The chemical problem at this site on TOM20, a mitochondrial import receptor subunit from Saccharomycetaceae, was how to cover aliphatic and aromatic side chains while accommodating the charged and polar groups among them. The starting point was a helical minibinder of 65 residues. All structures and binding effects here were predicted by computation, not measured in a laboratory.

Target sequence: MSQGNSIARALTITGVLAAVSLTGYALYFDHKRRNNPEFRKQLRQKVKKQAELQRKEQEEAKQVKLQNVREFLTQELVTDPIPSDPSQRETTFTTNVELGERLSMAPGKELESASKFYKALSVYPNPADLLGIYQRSVPEAVYEYIVMMIAILPPANISTFLSGAKDQVAAQQAESAAMAEANEIDE

Starting binder sequence: SSSESSFARRFRRRILKDAIEFAISILDAIDELDDDDEDEEDKQRLKFAVLRFIIKLLVELYFNN

This is the structural model for those sequences.
Amino acid sequence: MSQGNSIARALTITGVLAAVSLTGYALYFDHKRRNNPEFRKQLRQKVKKQAELQRKEQEEAKQVKLQNVREFLTQELVTDPIPSDPSQRETTFTTNVELGERLSMAPGKELESASKFYKALSVYPNPADLLGIYQRSVPEAVYEYIVMMIAILPPANISTFLSGAKDQVAAQQAESAAMAEANEIDE
Amino acid sequence: SSSESSFARRFRRRILKDAIEFAISILDAIDELDDDDEDEEDKQRLKFAVLRFIIKLLVELYFNN
Repeated sequence: MSQGNSIARALTITGVLAAVSLTGYALYFDHKRRNNPEFRKQLRQKVKKQAELQRKEQEEAKQVKLQNVREFLTQELVTDPIPSDPSQRETTFTTNVELGERLSMAPGKELESASKFYKALSVYPNPADLLGIYQRSVPEAVYEYIVMMIAILPPANISTFLSGAKDQVAAQQAESAAMAEANEIDE
Repeated sequence: SSSESSFARRFRRRILKDAIEFAISILDAIDELDDDDEDEEDKQRLKFAVLRFIIKLLVELYFNN
């Protein structure tokens, strides 16, 4: 019972002392900053390292999130597959949009909601237009999951479009990879 | 009769597409309403009401054969 409070109080006191010390040190070294380019270099390097650490943290969180979405979507499609029967497309479309809407209003149901909007998108003939409508109408957290689901498992109506665009993207990715390599060299 | 039917289908599709574009512009207008916490929930309800209308138009446009 004693250890948790002591650690929290120590961290608070340490934070206050660090802030006061940094303020006093900054005032003293403002004069030296004008005549010392190594001080400016050290400050830039610290900011650059902090930004890189934040980027790595964000990338790791993104990978965990993508894995969770992949597992959820895979199980959802096994449990409740999208009907292949063309005569069921209208009902599948309208039912899943309605379910997605209801689920998006429930706290903590963003993944479930996104899976329903994904199913409706999969049976609609013009998915790019529908995705634009989703972007304007569906809560941002749900829309982000929908985009992740499309990236993880492109539906057949989108896969046909992506196959045609794939040849163009391969040419663009070769150019973009060269540009990304040039940016790394600038480091 | 057959010519009028073809023109009627093209005219109906154009009216439906124009109605969809107008409904999308209403979604953008809802985002421009004044912000507070209660207004955000009400905005989302309005957006879903407009979405339901858009979905009906999309069904008429692409699933009505």

The binder's first helix lay against target I133, R136 and S137, while its second ran from target P139, past V97 and F93, to Y124 and P125. Each trial was compared with the parent sequence, meaning the best design up to that point. Substitutions always refer to the binder.

## Trial 1: Q44N and K47R

The model was given Q44N and K47R, both in the second helix, and the pair appeared to impair binding. Q44 had hydrogen-bonded to the backbone of target S137 and rested against P139. Asparagine, one methylene shorter, lost the bond and only grazed P139, while R47 met S137 as lysine had. Lost reach at 44 was the likelier cause, though this pair could not establish it.

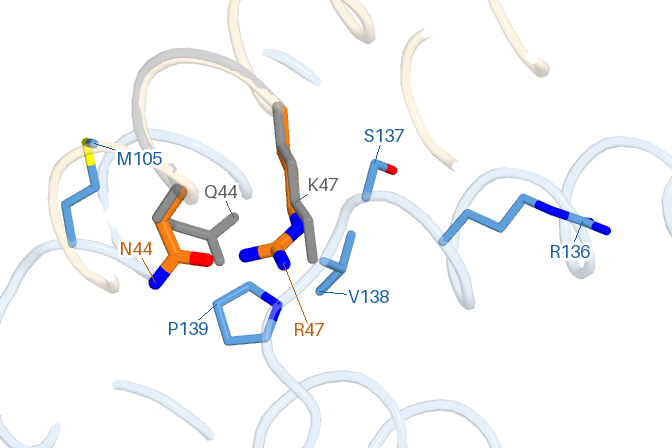
Q44N and K47R near target R136, S137 and P139, with old side chains in gray, new ones in orange and target residues in blue. Only one of the repeated predictions is pictured each time, with dashes for its possible hydrogen bonds; the text goes by what most predictions agree on, which may be fewer bonds.

## Trial 2: F48Y

Introducing F48Y gave essentially no shift in predicted binding. F48 had nestled among target E101, S104, M105, V138 and P139. Tyrosine kept E101 and M105 and hydrogen-bonded to S104, but lost V138 and P139. The polar gain may have offset the lost packing, and F48 stayed.

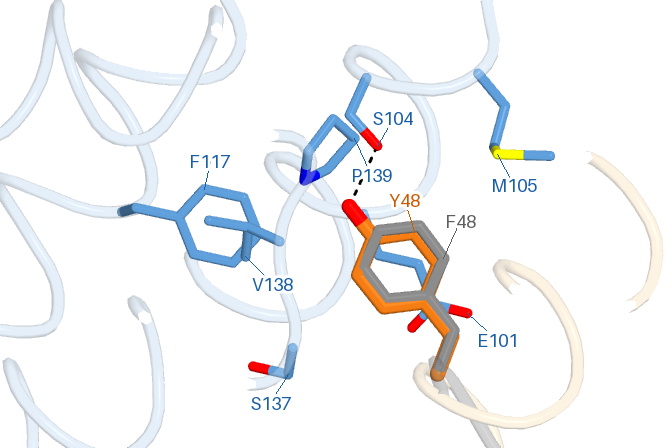
F48Y beside target E101, S104, M105, V138 and P139.

## Trial 3: Q44R and Y62F

Computed against the parent sequence, Q44R with Y62F came out negative for binding. R44 still reached target P139 but made no hydrogen bond to the S137 backbone. Near the far end of the helix, F62 lay against target Y124 and P125 just as tyrosine had. Suspicion again fell on position 44, although the missing hydroxyl at 62 could not be excluded.

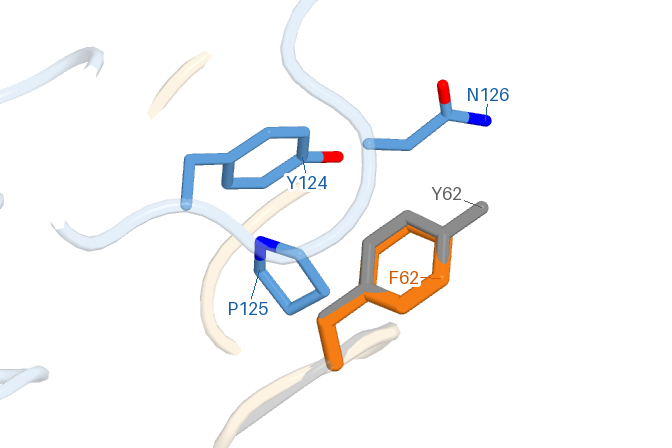
Y62F beside target Y124 and P125.

## Trial 4: Q44N

Modeled alone, Q44N appeared to weaken binding. The bond to the target S137 backbone disappeared and contact with P139 became marginal; a new contact between binder L58 and target I133 did not compensate. Since the amide chemistry was unchanged, glutamine's extra length was probably what placed it within bonding distance. Q44 was retained.

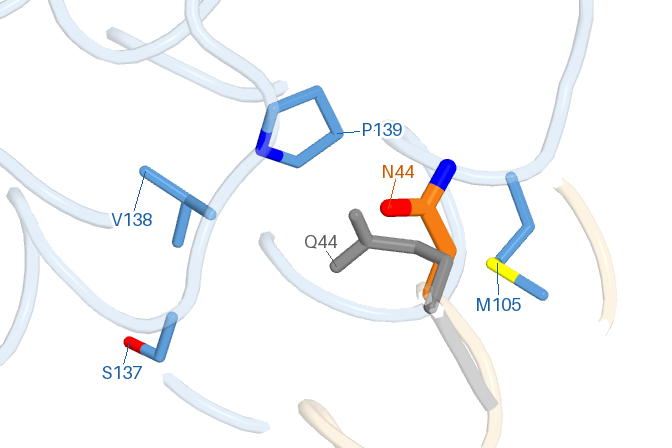
Q44N beside target S137, V138 and P139.

## Trial 5: F63W

Putting in F63W brought an improvement in predicted binding. Both rings, near the binder's C terminus, touched target R89, E90, F93, Y124 and P125. The larger indole may have covered that patch more fully, but the unchanged partners offered no clear explanation. W63 joined the parent sequence.

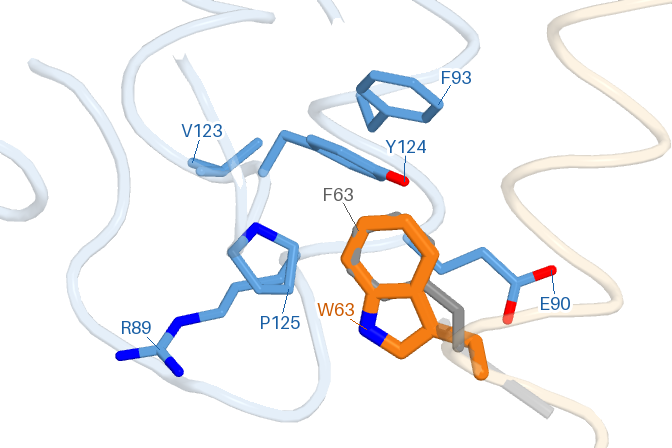
F63W among target R89, E90, F93, Y124 and P125.

## Trial 6: L27E and Q44L

Set against the parent sequence, L27E with Q44L was computed to be strongly negative for binding. The complex could no longer be placed reliably, so new contacts were unknown. L27, in the first helix, had leaned on target R136 and S137, and glutamate put a charge in place of that nonpolar surface. Leucine at 44 had no side-chain donor for the S137 backbone. Either change could have contributed.

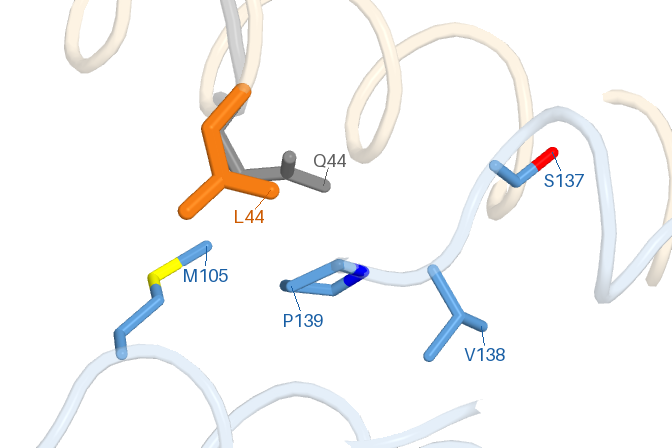
Q44L near target S137, V138 and P139.

## Trial 7: R52K and L58F

Here the model carried R52K and L58F, which together appeared to reduce binding. K52 preserved arginine's salt bridge to target E101. L58 had touched target F93 and Y124, and phenylalanine added L130 and I133. Extra neighbors need not mean a better fit: the rigid ring may have crowded the site, though a cost from lysine remained possible.

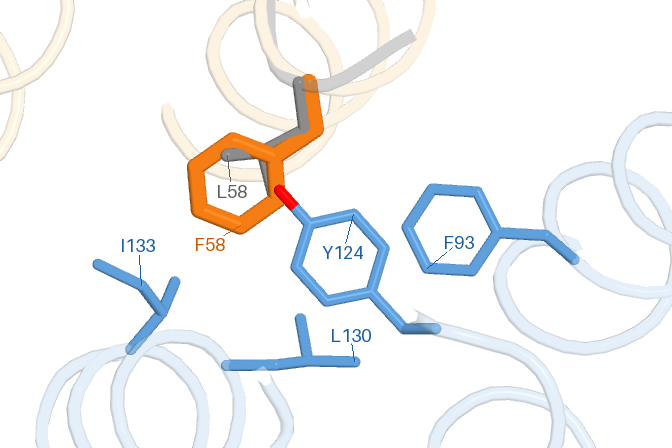
L58F among target F93, Y124, L130 and I133.

## Trial 8: L58Y

L58Y on its own produced a steep decline in predicted binding. Like phenylalanine, tyrosine extended beyond target F93 and Y124 to L130 and I133. This suggested that a ring fitted poorly here, perhaps with an added penalty for bringing a hydroxyl into greasy surroundings without a hydrogen-bond partner. L58 stayed.

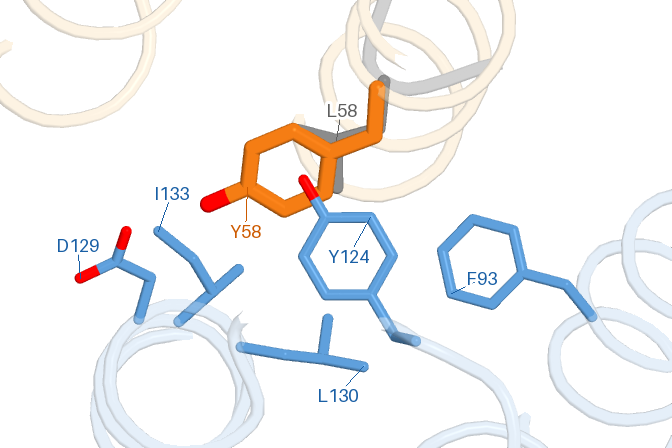
L58Y near target F93, Y124, L130 and I133, with the old binder laid onto the new pose.

## Trial 9: W63T

Relative to the parent sequence, the computed outcome of W63T was sharply negative for binding. Tryptophan had spanned target R89, E90, F93, Y124 and P125, whereas threonine merely brushed E90. A small polar side chain apparently left uncovered a patch that either aromatic residue could fill, so W63 was kept.

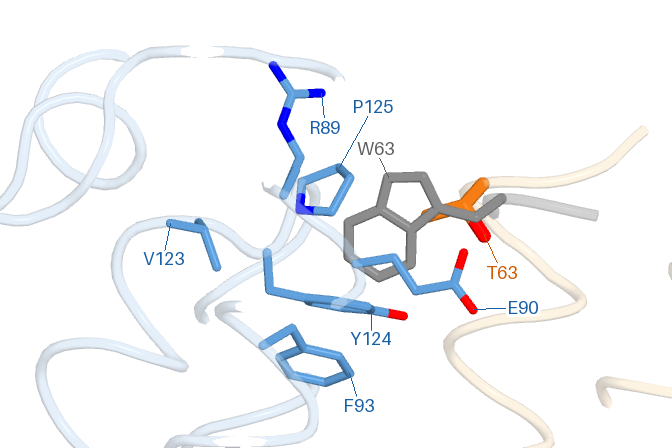
W63T beside target R89, E90, F93, Y124 and P125.

## Trial 10: L51F and Y62E

Modeled together, L51F and Y62E appeared to enhance binding. In the middle of the second helix, L51 had touched only target S137; phenylalanine also reached V97, F117, I133 and Y134. E62 lay against target Y124 and P125, where tyrosine in this parent had met only P125. Binder L58 also traded target F93 for I133.

Filling a hydrophobic recess with F51 was a plausible source of the gain, but neither substitution was tested alone. Both entered the parent sequence.

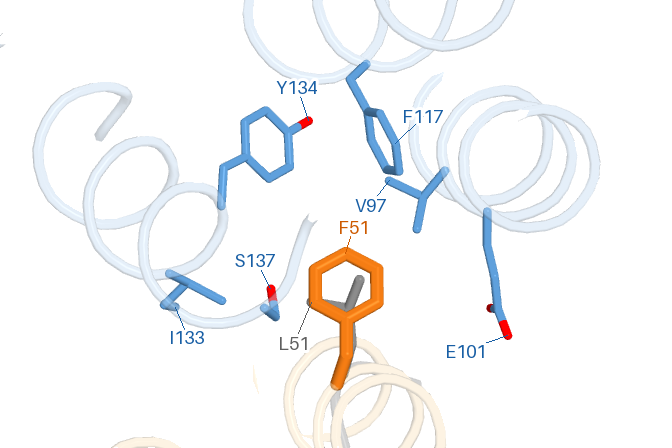
L51F among target V97, F117, I133, Y134 and S137.

## Trial 11: Q44D and F51I

Introducing Q44D with F51I led to a large drop in predicted binding. No dependable bound arrangement emerged. Aspartate was shorter than glutamine and could not donate a hydrogen bond to the target S137 backbone, while branched isoleucine probably lacked the ring's reach toward F117 and Y134. The blame could not be divided, and Q44 and F51 remained.

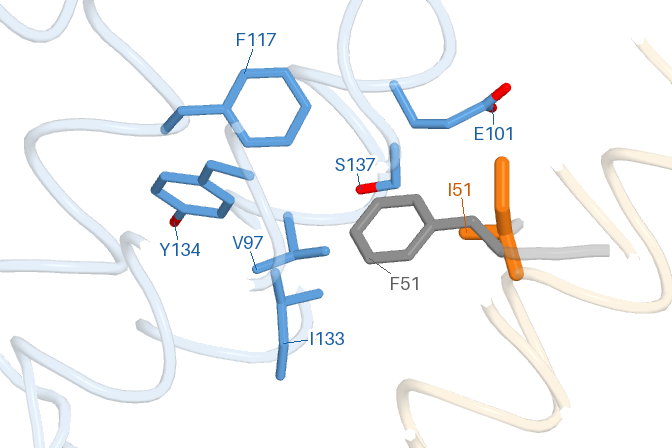
F51I near target V97, F117, I133 and Y134.

## Trial 12: K47D and F48H

The computed comparison of K47D plus F48H with the parent sequence was heavily negative for binding. K47 had only skimmed target R136 and S137, and D47 formed a hydrogen bond to S137. H48 bonded to target E101 and kept M105, but gave up S104, V138 and P139. Binder Q44, although unchanged, lost both its backbone bond to S137 and its contact with P139. The new polar contacts seemingly could not repay the disruption along this target loop.

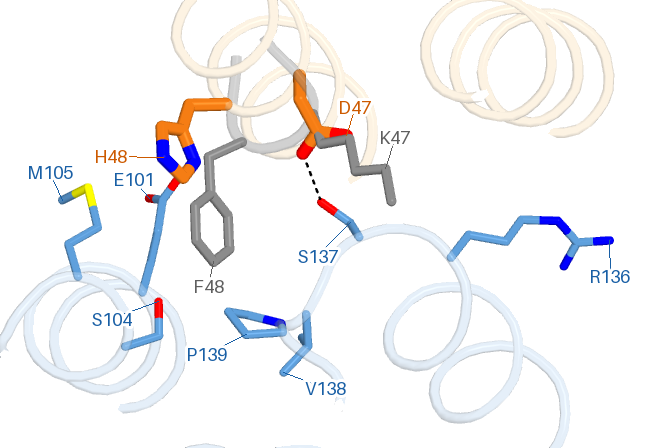
F48H and K47D near target E101, M105, R136, S137 and P139.

## Trial 13: F48Y

F48Y was modeled in the updated parent sequence and appeared to leave binding largely unaffected. Tyrosine again hydrogen-bonded to target S104 and sat against E101 and M105, this time keeping P139 while still losing V138. The hydroxyl seemed tolerated without offering a net advantage, and F48 stayed.

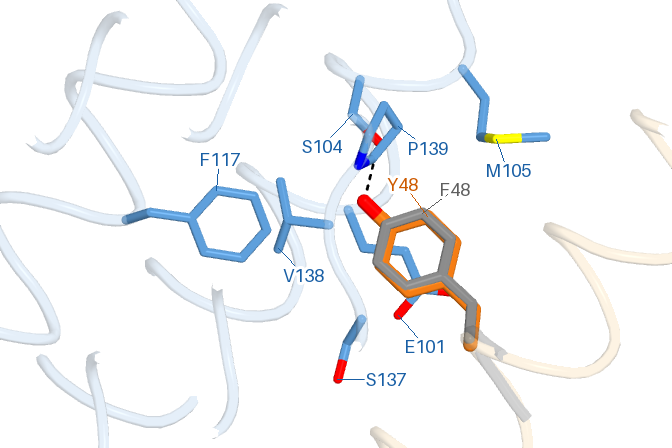
F48Y among target E101, S104, M105 and P139.

## Trial 14: W63F

Reverting with W63F gave no appreciable shift in predicted binding. Phenylalanine retained tryptophan's partners, target R89, E90, F93, Y124 and P125. The earlier advantage of tryptophan may therefore have been modest or dependent on the surrounding sequence. W63 stayed, but the firmer lesson was to have an aromatic ring here.

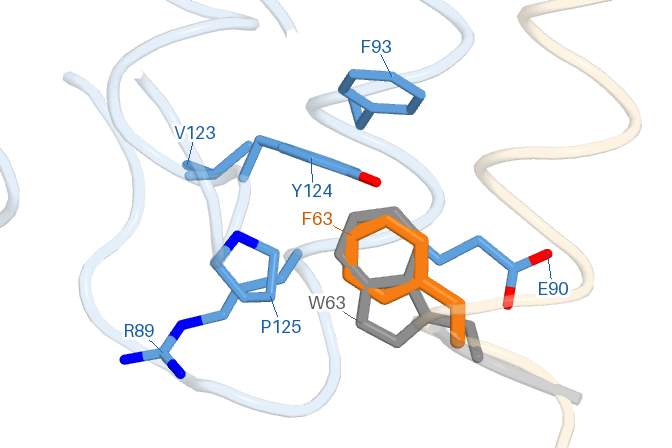
W63F among target R89, E90, F93, Y124 and P125.

## Trial 15: L58V

Computed against the parent sequence, L58V was about flat for binding. Leucine had touched target Y124 and I133, while valine touched F93 and Y124. This position seemed to accept a smaller aliphatic side chain more readily than it had a ring. L58 was retained.

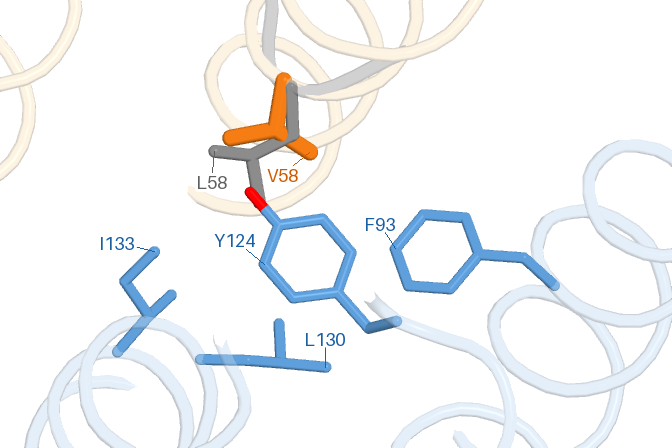
L58V among target F93, Y124, L130 and I133.

## The final design

The best design came from trial 10 and carried L51F, Y62E and F63W. It was predicted to bind better than the start, with a confidently modeled interface.

Final binder sequence: SSSESSFARRFRRRILKDAIEFAISILDAIDELDDDDEDEEDKQRLKFAVFRFIIKLLVELEWNN

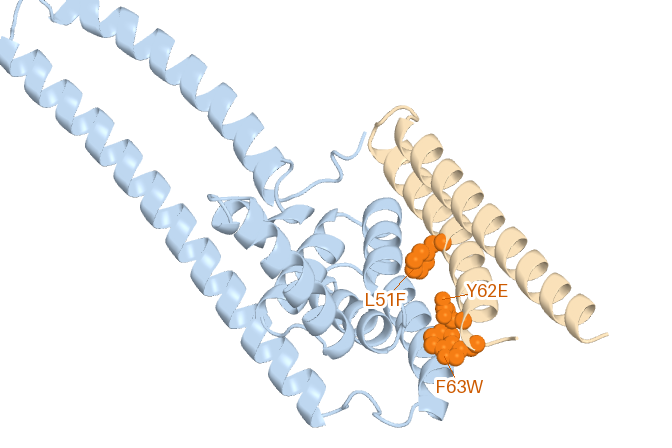
The final complex, with the target in pale blue, the binder in pale orange and side chains that differ from the start as orange spheres.

## What the predictions favored

The predictions favored aromatic side chains at three binder positions: phenylalanine or tyrosine at 48, against target E101 and M105; tryptophan or phenylalanine at 63, over target F93, Y124 and P125; and phenylalanine at 51, toward target V97, F117 and Y134, although its gain was seen only alongside E62. Position 58 suited leucine or valine, and 44 suited glutamine, which could reach the target S137 backbone.

Binder D28 and R52 held salt bridges to target R136 and E101, while binder I24, L27, I54, I55 and V59 supplied nonpolar packing. None of these was tested individually.

The predictions argued against shortening Q44, putting tyrosine or probably phenylalanine at 58, and replacing the ring at 63 with a small polar residue. They also discouraged giving up packing around position 48 for new hydrogen bonds, which at best broke even.